Client: My target is a DUF3788 domain-containing protein from Eubacteriales, possibly a single domain of it: MDWQDMFFQDNKPTPEQIKAFINSPLWDNLNNALTSTYDVEPKLEYSKCSMQRGWNVKYKKRGKSLCTLYPQEGSFKALVIVNESNRVEVDLFINTCCDYIKQIYSEIDFFKGSKWLMIQIDNTSVLNDTLELIKFRA

My starting design is an 82-residue minibinder: GDEEEIEALKKQFSFLARQNGIDVAASLEVAAKAYKKGMAEFEKVKAEEDDDDDDDDEKLPEFLFDGFMKFAKEAAEEEEEQ

Here is the predicted structure of the unmutated complex.
Amino acid sequence: MDWQDMFFQDNKPTPEQIKAFINSPLWDNLNNALTSTYDVEPKLEYSKCSMQRGWNVKYKKRGKSLCTLYPQEGSFKALVIVNESNRVEVDLFINTCCDYIKQIYSEIDFFKGSKWLMIQIDNTSVLNDTLELIKFRA
Amino acid sequence: GDEEEIEALKKQFSFLARQNGIDVAASLEVAAKAYKKGMAEFEKVKAEEDDDDDDDDEKLPEFLFDGFMKFAKEAAEEEEEQ
């Protein structure tokens, strides 16, 4: 059963239900890193977008998005925004990243001053690169 | 200008569709229509919000992607009728 079919807009999931659906230790790893590093708490928001419909988990600091997390069965995606003002530093950092992150970054262009990196968090290497990218938002 | 922005948008949509396992051919016309529709919906949502949050950048891709997918779906349905 897909995430959006389990939790409609009027049926907000609990943290335990989200964790159980994702069923990946990388979920705790990411959430713990964000809360400990930035002293922030996640917010659940419901998205009506047809491709991303359902409850997602948002981290913000001082009104700015750090990332948005989209639950999937057995995994999750993280949307991380790269501002063009940070382009030089991020371009250099990307050269140190795993091939998956390099590929994502190279396949899209800046639009309206930002890149929207939708990252599938499937392994520790991708997770660590994603956490470093989030630092440019903080 | 506008053509460069639409091309960047086309790349973003193609990337997001592939990341969701969808193989949708994107064109400049489809991207332009998706942009107009997505921006209109985004502005409606932004105007209805009561708080002063200043970082809605993460919502913009969703609205633009929805517009793109609707136009791509309509094109696919017309091909099936032929």
């Amino acid at each position: 059963m897909d995430w959006q079919d389990m939790f409609f807009q009027d049926n907000k999931p609990t943290p335990e239900q989200i964790k159980a659906f994702i069923n990946s230790p990388l979920w705790d790893n990411l959430n713990n890193a964000l809360t400990s590093t930035y002293d922030v708490e996640p917010k659940l928001e419901y998205s009506k977008c047809s491709m991303q419909r359902g409850w997602n988990v948002k981290y913000k600091k001082r009104g700015k998005s750090l990332c948005t997390l989209y639950p999937q069965e057995g995994s999750f995606k993280a949307l991380v925004i790269v501002n063009e003002s940070n382009r030089v530093e991020v371009d250099l950092f990307i050269n140190t990243c795993c091939d998956y992150i390099k590929q994502i970054y190279s396949e899209i262009d800046f639009f309206k001053g930002s890149k929207w990196l939708m990252i599938q968090i499937d392994n520790t290497s991708v997770l660590n690169d994603t956490l470093e990218l989030i630092k440019f938002r903080a | 200008g506008d053509e460069e922005e639409i091309e960047a948008l086309k790349k973003q949509f193609s990337f997001l569709a592939r990341q969701n396992g969808i193989d949708v051919a994107a064109s400049l016309e489809v991207a332009a229509k998706a942009y107009k529709k997505g921006m209109a919906e985004f502005e409606k949502v932004k105007a209805e919000e009561d708080d002063d949050d200043d970082d809605d950048d993460e919502k913009l891709p969703e609205f633009l992607f929805d517009g793109f997918m609707k136009f791509a779906k309509e094109a696919a349905e017309e091909e099936e009728e032929q």

How does it sit?

Consultant: The structures and binding effects here are all computed, not measured. The binder's first helix lies along the target's I104, I108, F111, W116 and M118. Its third helix also reaches W116 and covers the target's C49–M51 loop. From the middle helix, Y35 touches the target's F111 and K112, while an acidic binder loop approaches the target's R137.

Client: Binder L16 rests on the target's M118. Tell me plainly whether L16F helps or harms binding.

Consultant: It helps, by prediction, and becomes the current lead. Phenylalanine keeps M118 and adds the target's M51 and W116. The larger ring probably fills the space between these hydrophobic side chains better.

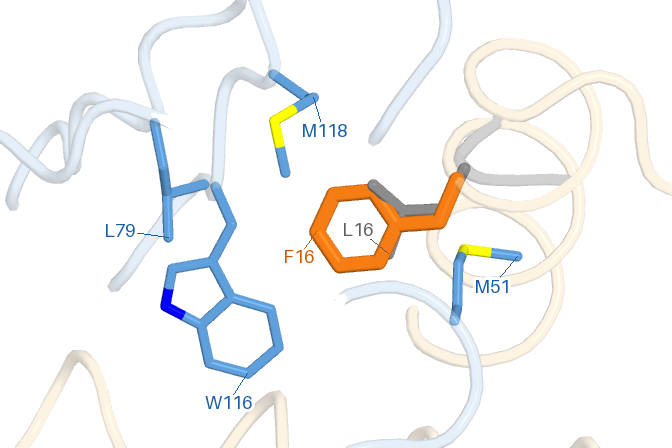
L16F beside the target's M51, L79, W116 and M118, with the old side chain gray, the new one orange and target residues blue. Here and below, any dashes link polar atoms that lie close in one sampled model; the text follows the consensus of the predictions, so the two can differ.

Client: Binder F15 lies against the target's I104, I108 and M118, and P61 against its W116. Verdict on F15H+P61I?

Consultant: Predicted to be beneficial, so both carry forward. Histidine keeps that packing and adds hydrogen bonds to the target's E107 and M118 backbone. Isoleucine stays on W116 and may suit the helix better than proline. Either change could be responsible.

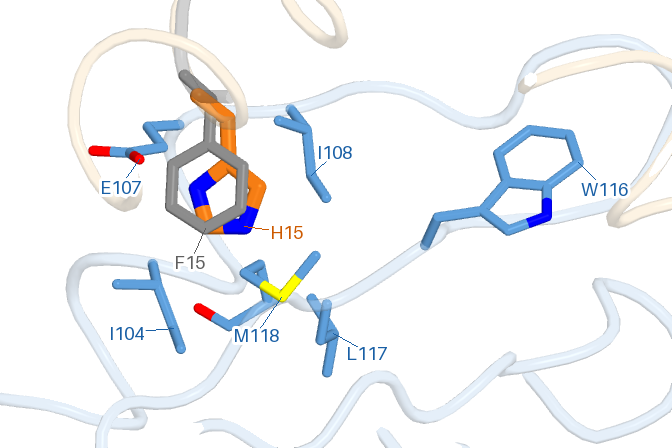
F15H with the target's I104, E107, I108 and M118.

Client: Take that H15, with its packing and hydrogen bonds. Is the H15V version a better binder than the current lead?

Consultant: No, they're predicted to be on par, so H15 stays. Valine touches the target's E107 and I108 without hydrogen bonding, which suggests histidine's bonds are dispensable.

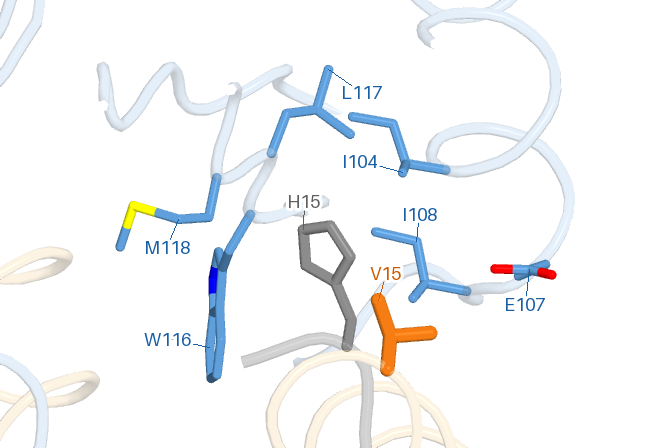
H15V with the target's I104, E107, I108 and M118.

Client: Binder F65 sits on the target's M51. Does F65L help or harm?

Consultant: It is expected to help and joins the current lead. Leucine touches both M51 and the target's C49, and binder I22 regains contact with M51. A smaller hydrophobic side chain may fit this loop more comfortably.

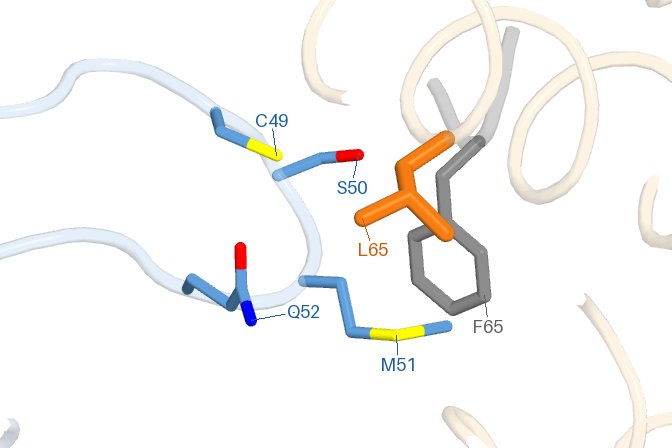
F65L at the target's C49, S50, M51 and Q52.

Client: Binder E62 hydrogen-bonds to the target's S47 and touches its C49, while D52 and G67 make no lasting contact. Your verdict on D52K+E62F+G67A?

Consultant: Beneficial in the prediction, and all three are kept. F62 trades the hydrogen bond for packing against the target's C49, Q52 and L79, plausibly burying more nonpolar surface. K52 and A67 stay off the target, but could contribute by tempering the acidic loop and steadying the helix, so the credit can't be divided.

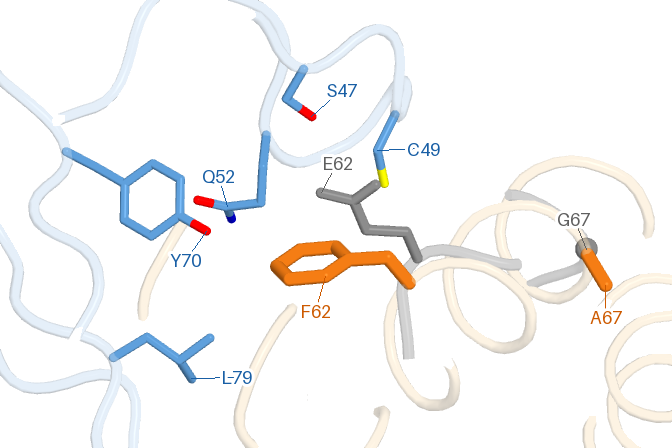
E62F and G67A, with the target's S47, C49, Q52, Y70 and L79.

Client: Binder Y35 touches the target's F111 and K112, and L65 its M51. Binder E58 forms a salt bridge with the target's K58, hydrogen-bonds to its S65 and T68, and touches its L79 and I81. Does Y35T+E58R+L65I bind better than the current lead?

Consultant: No, it's predicted to be far poorer. T35 loses touch with the target, while I65 meets the target's C49 and M51. R58 pairs with the target's E45 but puts positive charge near K58. Repulsion and the missing tyrosine ring are plausible causes, though neither is isolated.

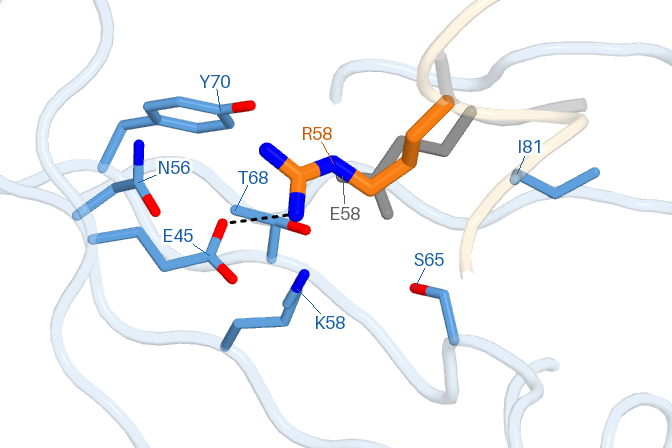
E58R among the target's E45, K58, S65, T68 and I81.

Client: Binder L64 leans on the target's F111. Plainly, does L64F help or harm?

Consultant: It harms predicted binding, so leucine stays. The ring still meets F111, but binder Y35 loses the target's K112, and binder N20 its M51. The extra bulk may shift how the helices sit.

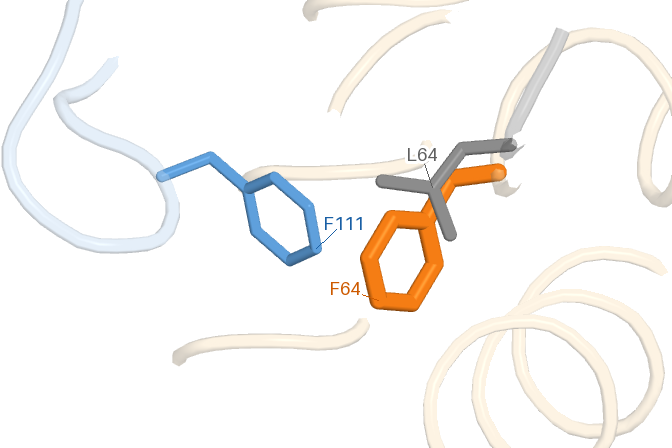
L64F beside the target's F111.

Client: Binder L9 touches the target's F111, and L65 its M51. Binder Q12 lies against the target's I108 and W116, hydrogen-bonding to the latter's backbone. Verdict on L9F+Q12H+L65F?

Consultant: Severely detrimental, as predicted. The modelled placement is too uncertain to read contacts from. Crowding or loss of the glutamine's bond could matter, and the variant also undoes the favorable F65L, so no single change can be blamed.

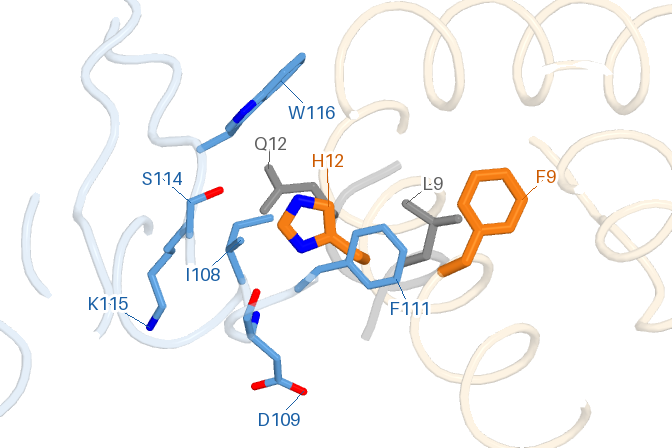
Q12H and L9F, with the target's I108, D109, F111 and W116.

Client: Neither V30 nor E81 of the binder holds a contact with the target. Is the V30I+E81A version a better binder?

Consultant: No, it's computed to be level with the current lead, which stands. The new residues also stay clear of the target, probably explaining the indifference.

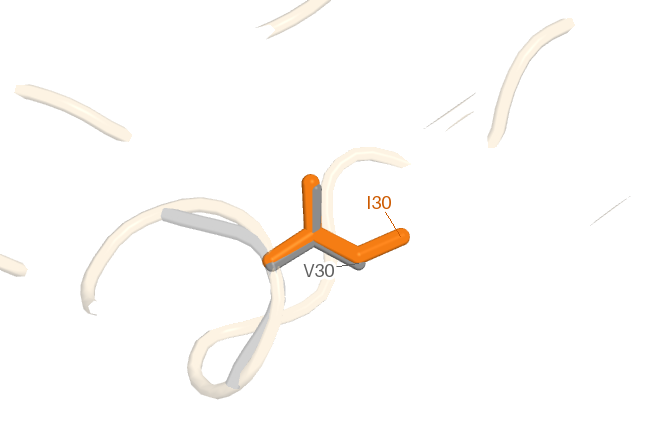
V30I, with no target residue close enough to be drawn.

Client: Binder A17 only grazes the target's M51. Does A17M help or harm?

Consultant: It is predicted to harm and is dropped. Methionine also just brushes M51, while binder F16 loses that contact and binder Y35 loses the target's K112. The longer side chain may disturb its surroundings without adding useful packing.

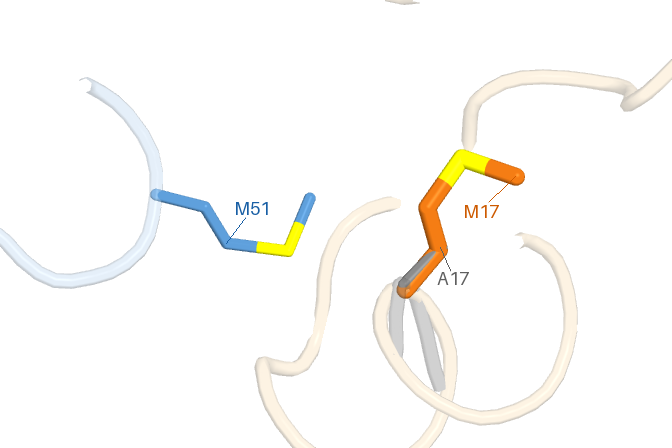
A17M near the target's M51.

Client: Binder S14 has no persistent contact, while E58 has its salt bridge and neighboring bonds around the target's K58. Verdict on S14V+E58D?

Consultant: Neutral by prediction, so neither is adopted. V14 stays off the target. D58 keeps the salt bridge and touches the target's S65, but loses the hydrogen bonds. Beside the arginine variant, this hints that negative charge matters more than reach.

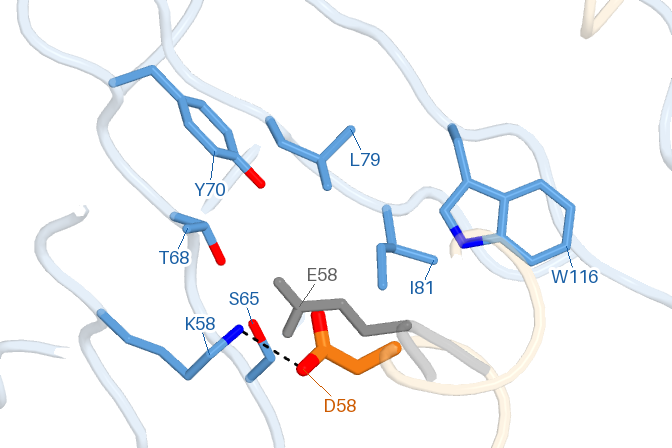
E58D with the target's K58, S65, T68, L79 and I81.

Client: Binder E5 touches the target's F111 and forms a salt bridge with its K112. Binder I61 rests on the target's W116, and M69 on its M51. Is E5Q+I61V+M69H better than the current lead?

Consultant: No, it's expected to bind more poorly. Q5 keeps F111 but loses the salt bridge, and the smaller V61 stays on W116. H69 keeps M51 and hydrogen-bonds to the target's S50. Those bonds may not repay the lost charge and hydrophobic bulk, but the individual effects are unresolved.

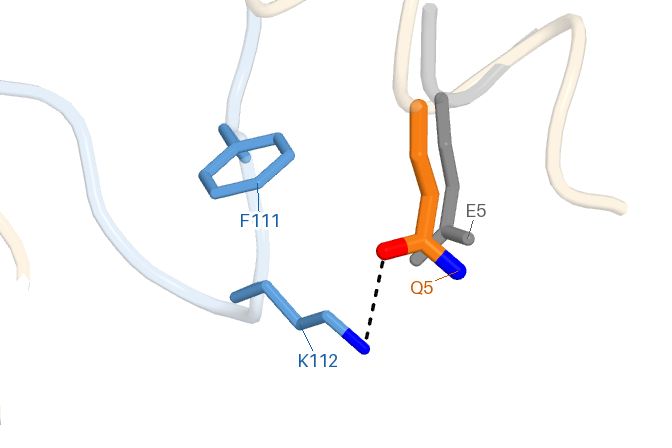
E5Q beside the target's F111 and K112.

Client: Binder N20 touches the target's M51 and hydrogen-bonds to its Q52 and K77, and L64 meets its F111. Tell me whether N20Q+L64F helps or harms.

Consultant: It harms, according to the prediction. Q20 swaps those contacts for a bond to the M51 backbone, and F64 stays on F111. L64F is already unfavorable alone, so this says little about N20Q.

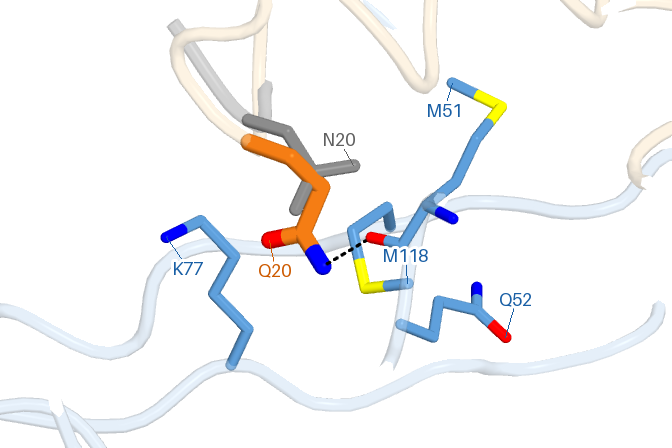
N20Q with the target's M51, Q52, K77 and M118.

Client: Binder Q19 hydrogen-bonds to the target's Y100 and M118 backbone, and lies against M118. Verdict on Q19M?

Consultant: Predicted to be neutral, so Q19 stays. Methionine rests on the target's M118 and Q120, and that packing may offset the lost hydrogen bonds.

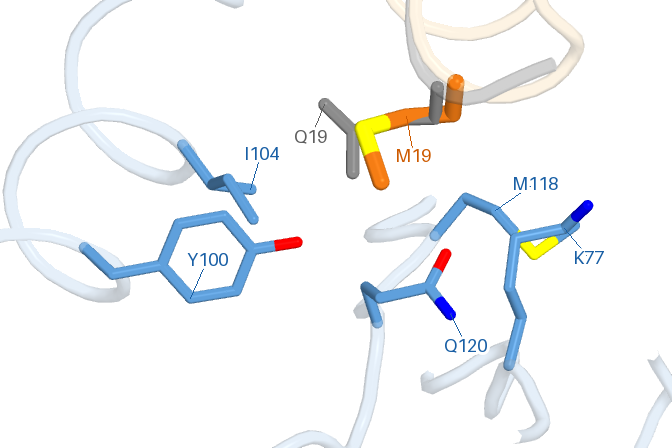
Q19M with the target's K77, Y100, M118 and Q120.

Client: Binder A8 touches the target's F111, H15 bonds to its E107 and M118, and N20 to its Q52 and K77. Is the A8K+H15M+N20Q version a better binder?

Consultant: No, the prediction is far poorer. K8 touches the target's D109 and F111, and M15 its I104, E107 and I108. Q20 keeps its bonds and adds the target's M51 backbone. Elsewhere, binder F16 loses the target's L79 and W116, and binder E5 its salt bridge. The longer side chains may displace the first helix. Lost histidine bonds alone seem insufficient, since H15V loses them too.

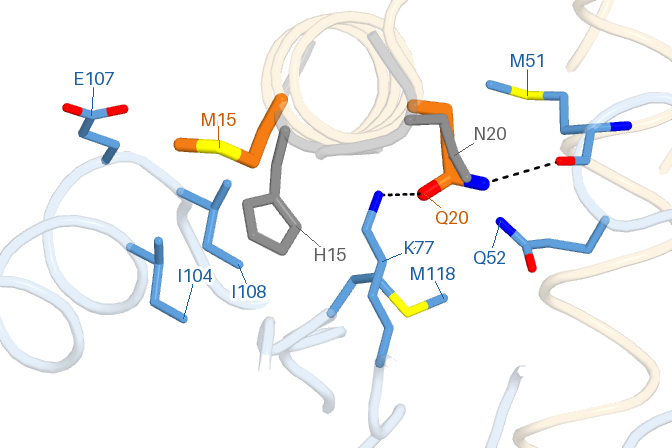
H15M and N20Q, with the target's M51, Q52, K77, I104, E107, I108 and M118.

Client: Binder Q19 bonds to the target's Y100 and M118, and M39 just brushes its K112. Does Q19M+M39K help or harm?

Consultant: It harms modelled binding and isn't kept. M19 again lies on the target's M118 and Q120, while K39 makes no lasting contact. Since Q19M alone is neutral, M39K is the likelier cause, perhaps through repulsion from K112.

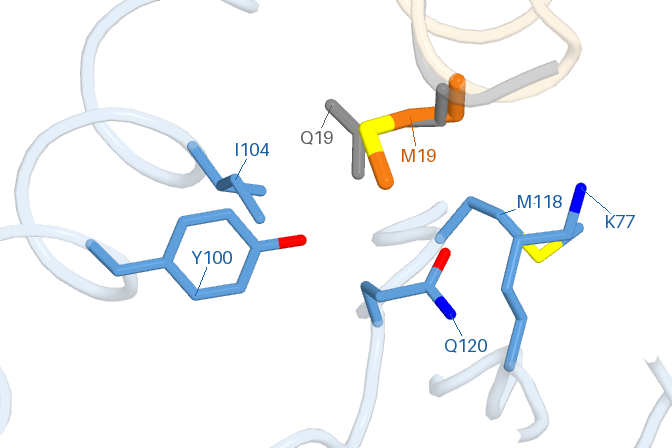
Q19M beside the target's K77, Y100, M118 and Q120.

Client: Binder D57 touches the target's I81, forms a salt bridge with its R137, and bonds to its W116 through the binder's backbone. Verdict on D57E?

Consultant: Neutral in the prediction, so D57 stays. Glutamate preserves these contacts, suggesting either acid fits.

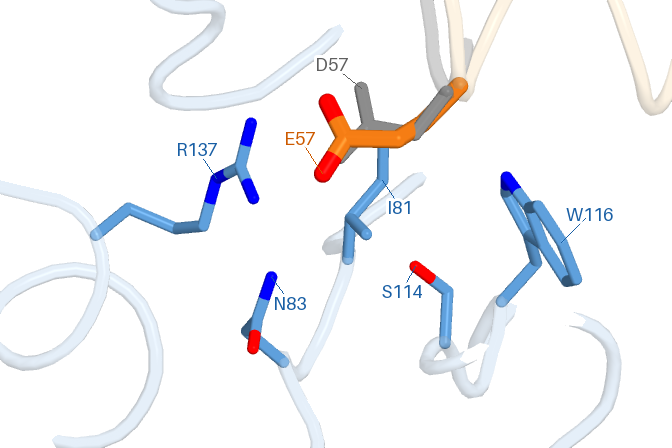
D57E with the target's I81, W116 and R137.

Client: Which design comes out best overall?

Consultant: The one carrying F15H+L16F+D52K+P61I+E62F+F65L+G67A. It is predicted to bind far better than the start, with a confidently modelled interface: GDEEEIEALKKQFSHFARQNGIDVAASLEVAAKAYKKGMAEFEKVKAEEDDKDDDDDEKLIFFLLDAFMKFAKEAAEEEEEQ

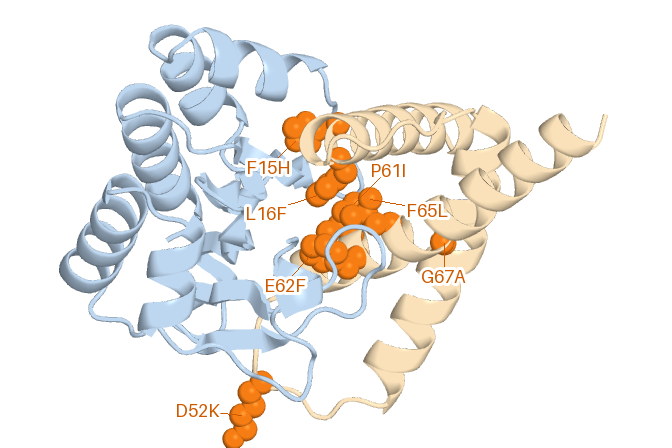
The final complex, with the target pale blue, the binder pale orange and side chains that differ from the start as orange spheres.

Client: What does this target want from a binder?

Consultant: The predictions favor hydrophobic side chains of the right size. The clearest cases are binder F16, spanning the target's M51, L79, W116 and M118, and binder L65 on M51. Binder L64 suits the target's F111. Binder I61 on W116 and F62 near the target's C49 also fit, though both arrive with other changes.

Around that core, they favor acids at binder positions 5, 57 and 58, facing the target's K112, R137 and K58. Binder Q12, N20 and Y35 seem worth keeping, although they change only in combinations. Binder position 15 accepts histidine or valine, and 19 glutamine or methionine.

The predictions argue against phenylalanine at binder positions 64 and 65, methionine at 17 and, less certainly, positive charge at 39 or 58.